Side-chain swaps in a minibinder against 6-carboxy-5,6,7,8-tetrahydropterin synthase

The surface that this binder covers on 6-carboxy-5,6,7,8-tetrahydropterin synthase, an enzyme from Pseudomonadota, consists mainly of two strands and nearby loops, rich in histidines and flanked by charged residues. The 72-residue binder lays its own sheet against it. All structures and binding outcomes here are computed, not measured.

Target sequence: MQFTVHQRFFFDAAHTLQREVEAAGSRRIHGHTYHAEISVAGPRDPETGMVIDLGHLRTRCAALREQLDHHLLDEVPGLGPATLENLCVFIATALADLRPAPSRVRVWREGVGDGCVLDL

Starting binder: DRLRRILRFVLRLIRRIMRRFGLDKVYIYFDGEDGRYMFFIVFESDDGDEGYILFVRITDDKISIRLVELKR

Here is the predicted structure of the unmutated complex.
Amino acid sequence: MQFTVHQRFFFDAAHTLQREVEAAGSRRIHGHTYHAEISVAGPRDPETGMVIDLGHLRTRCAALREQLDHHLLDEVPGLGPATLENLCVFIATALADLRPAPSRVRVWREGVGDGCVLDL
Amino acid sequence: DRLRRILRFVLRLIRRIMRRFGLDKVYIYFDGEDGRYMFFIVFESDDGDEGYILFVRITDDKISIRLVELKR
């Protein structure tokens, strides 16, 4: 019997629209509210009744959120360009030591109406 | 109303930052979901040499603020 459990969080972050040439007096910055959902799939542990401890997952997600919320994503180490795909990879990488490891990461922007799913 | 009080607070904060750092241009981006107001406020000097972004999130019970210098 397989279950999928999840934890959601949101963060508010900005990123620059890149300029290839130095431009006096001008920067293009876009800010968004991002939502993330981290899913873990598996059977229940017979002793605990859990797929994974959701309290632990929540704590790990809170620490990850602190790296993203109220940040300029351009400055987040290891993220690369601030695409939804790269955010999914960044989040999945940050949580890859969990056991069981995440089975899916979804990042979306409600105000824009777009999103990305990374199946693992 | 509540929106007007929030806007007044944000404007006072903007003016304080512009005065403190001698900034001449401001751009305001607003994004919000039910019960939450989120402002991304970009400040620049006239010549573009200095810049900051101010993050302001206002919910029913909390105001979260962070100012980040835009580096070259």

Swaps are always in the binder. Each variant is compared with the parent sequence, the best design up to that point.

1. With F40->Y and L70->I in place, predicted binding stays about level. Binder F40, on the second strand, rests on target D12, A13, G31 and H32. Tyrosine lies on target A14 and G31 and hydrogen-bonds to the H32 backbone, perhaps offsetting the packing it gives up. In the binder's terminal loop, I70 keeps target R27 but loses I29. Neither swap is retained.

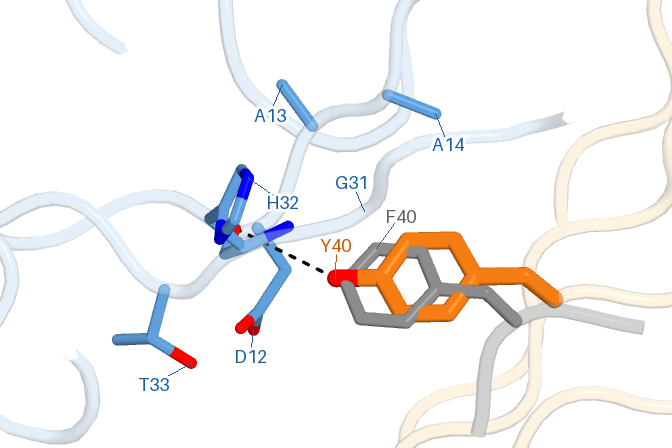
F40->Y beside target D12, A13, A14, G31 and H32, with the old side chain gray, the new one orange and target residues blue. In every panel, a dashed line is a polar contact in that particular model; the text follows the consensus of the predictions, so the two can differ.

2. The computed outcome for Y29->L and D31->N is a gain. Both sit on the binder's first strand, where the old residues only graze the target. Leucine now packs against target I29, a fitting aliphatic partner, and asparagine hydrogen-bonds to target T33, its amide able to donate as well as accept. Either could be responsible, and both enter the parent sequence.

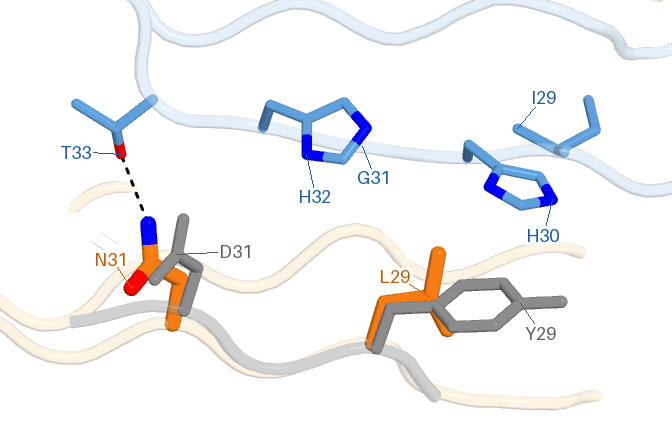
Y29->L and D31->N with target I29, H30, G31, H32 and T33.

3. The sequence containing G32->I and F40->Y is predicted to bind about as tightly as the parent sequence, which stays unchanged. Binder position 32 makes no lasting contact with either residue. Y40 again trades some packing for a hydrogen bond to the target H32 backbone, suggesting that either aromatic ring serves here.

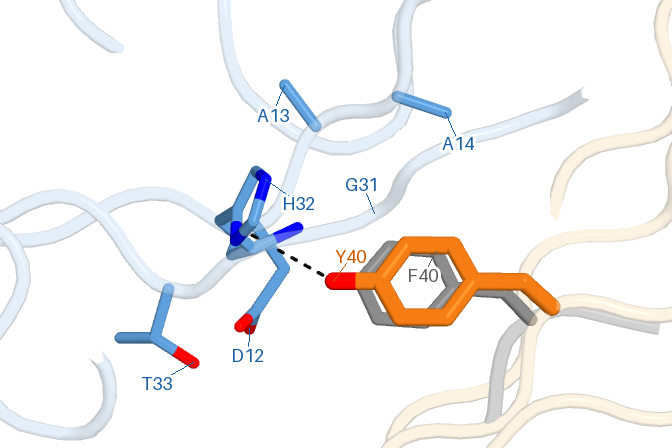
F40->Y among target D12, A13, A14, G31 and H32.

4. Swapping in F40->Y and V42->L is expected to weaken binding. Y40 repeats its backbone hydrogen bond, and L42, further along the second strand, meets target I29 as valine does. Binder I53 also reaches that isoleucine, but binder N31 loses its bond to target T33. Since tyrosine is tolerated in earlier variants, the leucine is the likelier cause.

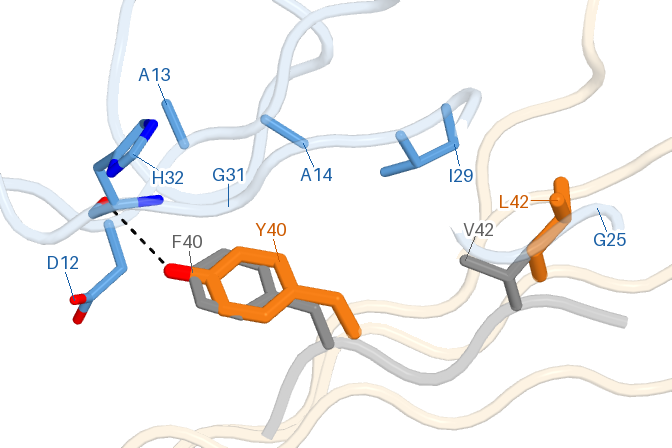
F40->Y and V42->L with target A13, A14, I29, G31 and H32.

5. Following E33->H and E69->Y, the binder is predicted to bind less tightly. On its first strand, E33 brushes target T33, H35 and E110, whereas histidine finds no stable partner. On the fourth strand, position 69 skims target E75 before and after. Such faint contacts do not explain the loss.

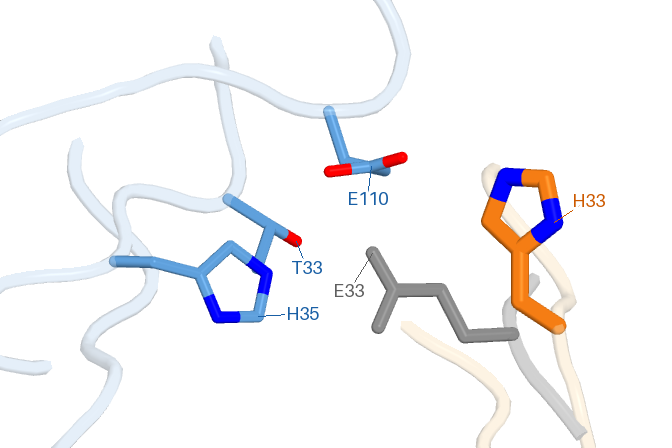
E33->H near target T33, H35 and E110.

6. Checked in silico, E33->Y with S64->N looks like a large downgrade. Tyrosine also fails to engage the target from position 33. Binder S64, on the fourth strand, packs against target H70 and hydrogen-bonds to it through its own backbone, while N64 scarcely reaches it. A new bond from binder R57 to that histidine evidently does not compensate.

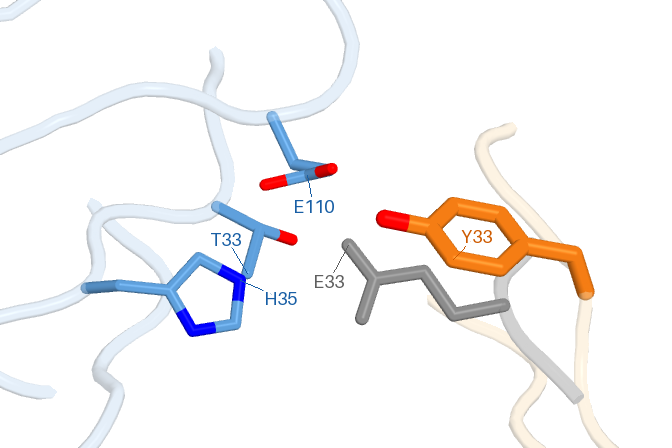
E33->Y near target T33, H35 and E110.

7. With L70->Q and K71->L in place, predicted binding falls sharply. In the binder's terminal loop, leucine's packing on target I29 gives way to glancing contacts from glutamine. Position 71 loses its slight contact with target R27 and E75. A polar amide may cover I29 poorly, though removing a lysine near the acidic E75 could also matter.

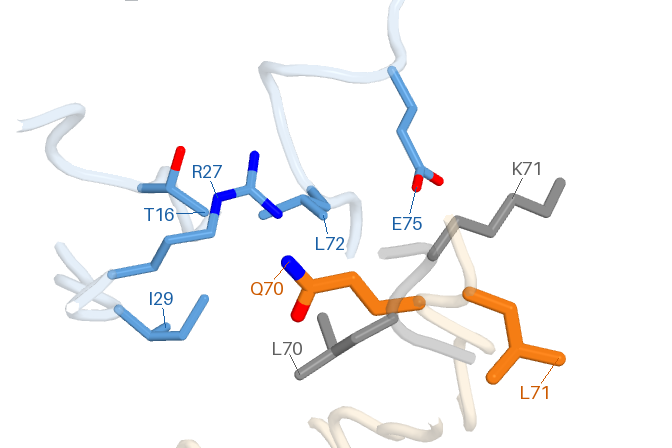
L70->Q and K71->L with target R27, I29, L72 and E75.

8. The computed outcome for R36->Y and F40->K is a large loss. In the parent sequence, R36 on the second strand lies on target F10, hydrogen-bonds to T33 and forms a salt bridge with D12. Tyrosine cannot supply that charge, and lysine replaces the flat ring at 40 with a flexible, charged chain. The variant has no reliable modelled pose, so its contacts are unknown.

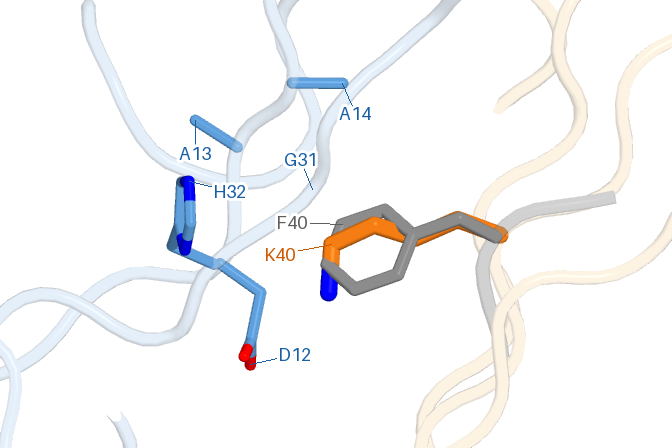
F40->K with target D12, A13, A14, G31 and H32.

9. The sequence containing F40->N and I65->S is predicted to bind more loosely. Asparagine merely grazes target G31, abandoning the patch that phenylalanine covers, and binder N31 loses its bond to target T33. Binder position 65, on the fourth strand, is marginal to target H70 either way, which points to the missing ring as the main cost.

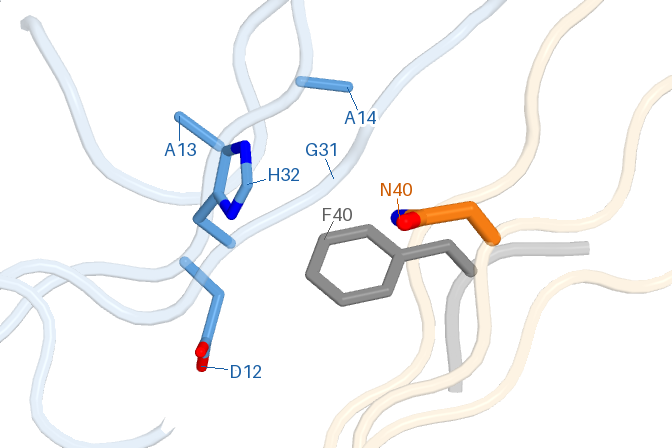
F40->N with target D12, A13, A14, G31 and H32.

10. Swapping in E33->Q and V42->I leaves expected binding about the same, and neither is kept. Glutamine loses the light contacts of binder E33, so these seem dispensable. Isoleucine maintains packing on target I29. Like valine, and unlike leucine, it branches at the beta carbon, which may suit this strand position.

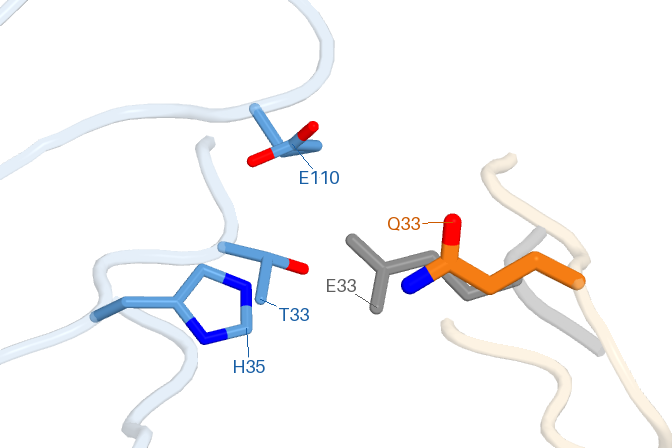
E33->Q near target T33, H35 and E110.

11. Following M38->R and R66->I, predicted binding is far weaker. In the parent sequence, M38 on the second strand touches target D12 and H70, while R66 on the fourth lies along target H70 and H71 and hydrogen-bonds to the H70 backbone. Isoleucine's side chain cannot make that bond, and a further arginine may crowd binder R36 and R57. No dependable pose emerges to test either idea.

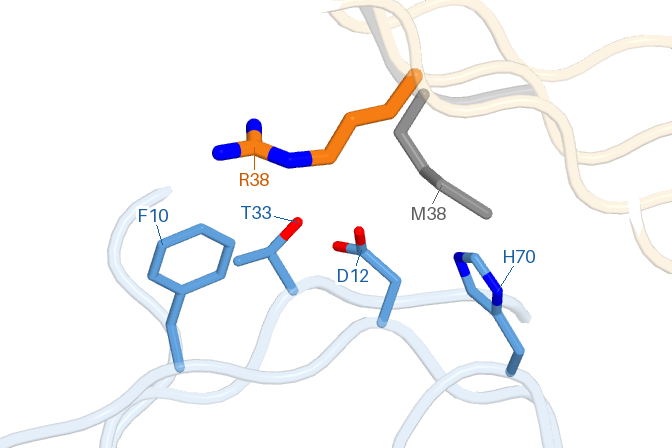
M38->R with target F10, D12, T33 and H70.

12. Modelled together, L29->H and R66->V look like a large downgrade. Histidine keeps little of leucine's contact with target I29. Valine still touches target H70 but loses H71 and the backbone hydrogen bond, presumably because it is short and nonpolar. Hydrogen bonds from binder N31 and S64 also disappear, so the damage is spread across the sheet.

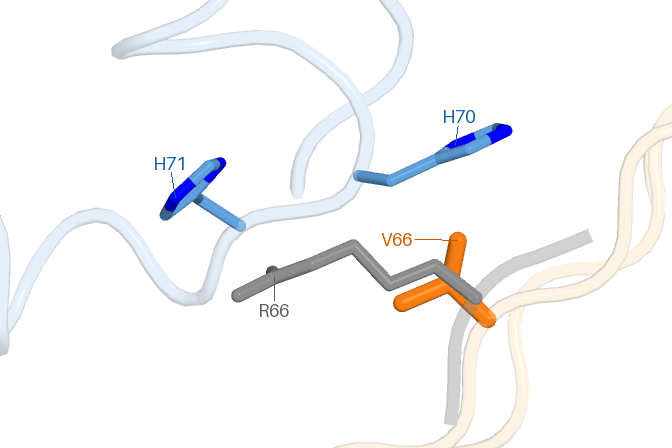
R66->V against target H70 and H71.

13. With R36->S and F55->N in place, predicted binding drops steeply. Binder F55, on the third strand, ordinarily bridges target A13 and A14 to H70 and H71. Both replacements are small and polar, probably unable to restore that coverage or the arginine's salt bridge to target D12. The complex cannot be modelled with confidence.

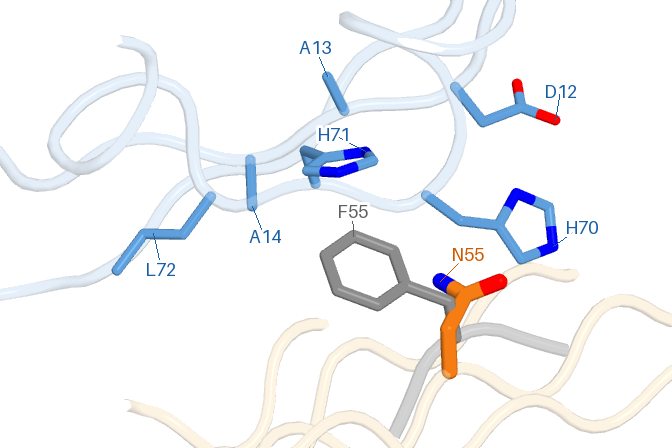
F55->N with target A13, A14, H70 and H71.

14. The computed outcome for R36->M and R57->M is a large loss, with no trustworthy pose. Binder R57, on the third strand, normally packs on target F10 and H70 and pairs with D12 and D69, despite the like-charged target R65 nearby. Methionines preserve much of the length of both arginines but none of their charge, suggesting that this acidic patch needs a positive partner.

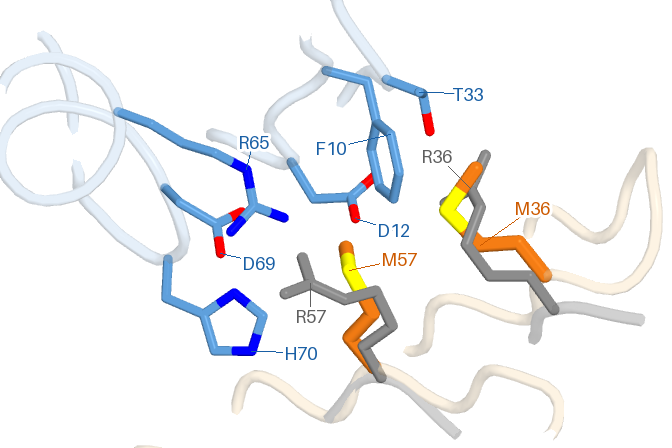
R36->M and R57->M, laid onto the earlier design's pose, with target F10, D12, R65, D69 and H70.

15. The sequence containing Y27->T and F40->V is predicted to bind far more loosely. Threonine gives up the first-strand tyrosine's faint contact with target R28 and I29. Valine only skims target A14 and G31, and binder M38 and S64 lose their packing on target H70. Hydrophobicity without the breadth of a ring appears insufficient at 40.

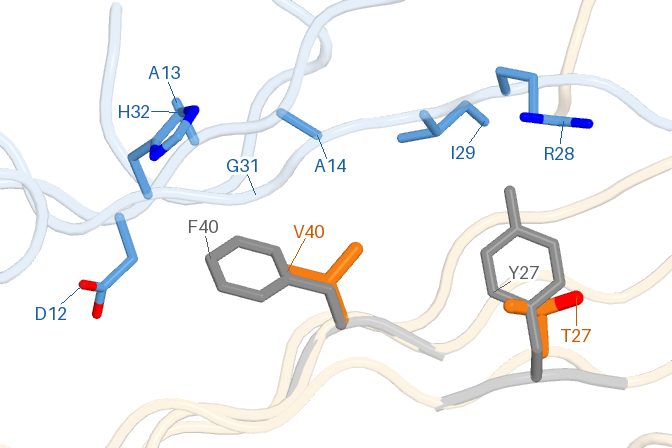
Y27->T and F40->V with target A14, R28, I29, G31 and H32.

16. Swapping in M38->S and F43->L is expected to strengthen binding, and both join the parent sequence. Serine replaces methionine's packing on target D12 and H70 with a hydrogen bond to D12, a natural pairing of hydroxyl and carboxylate. Binder R57 gains a bond to target H70 as binder S64 lets go of it. Position 43, on the second strand, makes no sustained target contact, so serine is the more plausible cause, though it is not tested alone.

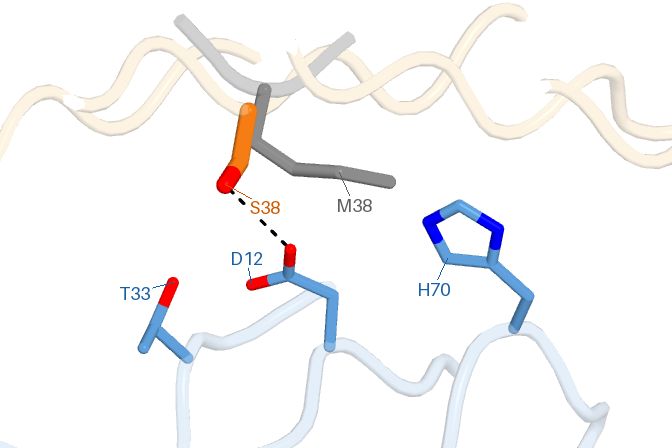
M38->S with target D12, T33 and H70.

17. Following Y27->D and V42->L, the binder is predicted to bind less tightly. Aspartate loses tyrosine's slight contact with target I29, and L42 hardly reaches the same residue. The pose shifts: binder L29 and F30 gain packing, but binder E33 loses its bond to target H35, and binder F40 slips off target H32. Leucine at 42 again accompanies a loss, although the aspartate may share responsibility.

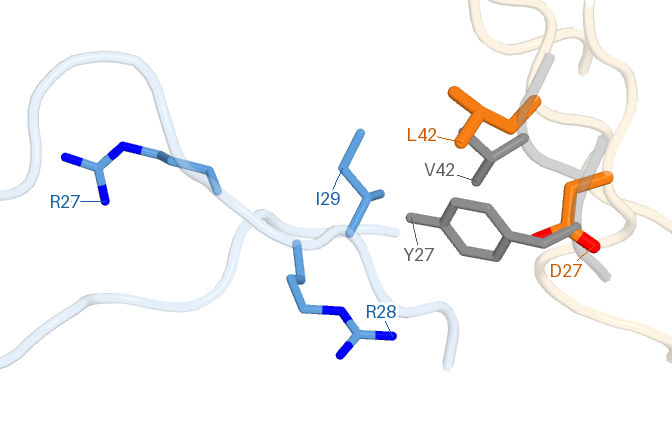
Y27->D and V42->L with target R27, R28 and I29.

The best design is variant 16, which carries Y29->L, D31->N, M38->S and F43->L. Its interface is modelled with confidence, and it is predicted to bind far better than the starting binder.

Final sequence: DRLRRILRFVLRLIRRIMRRFGLDKVYILFNGEDGRYSFFIVLESDDGDEGYILFVRITDDKISIRLVELKR

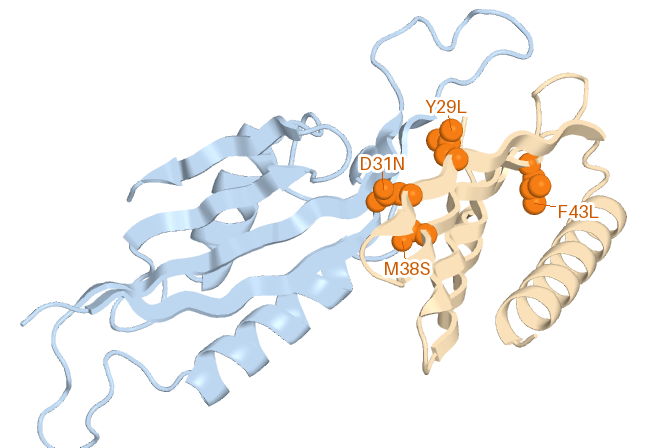
The final complex, with the target pale blue, the binder pale orange and side chains that differ from the start as orange spheres.

The predictions favor a binder that covers target A13 and A14 with aromatic rings: phenylalanine or tyrosine at binder 40, and phenylalanine at 55. They favor arginines at binder 36 and 57, over target F10 and beside the acidic D12 and D69, and another at 66 to reach the target H70 backbone and H71. Small polar residues fit at binder 31 and 38, with asparagine bonding to target T33 and serine to D12. Around target I29 and H30, aliphatic residues are preferred: leucine at binder 29, valine or isoleucine at 42, and leucine or isoleucine at 70.

Because swaps come in pairs, single-position preferences remain inferences. On that footing, the predictions argue against nonaromatic residues at binder 40 or 55, removal of those arginines, arginine at 38, leucine at 42, aromatic rings at 33, and polar residues at 29 or 70.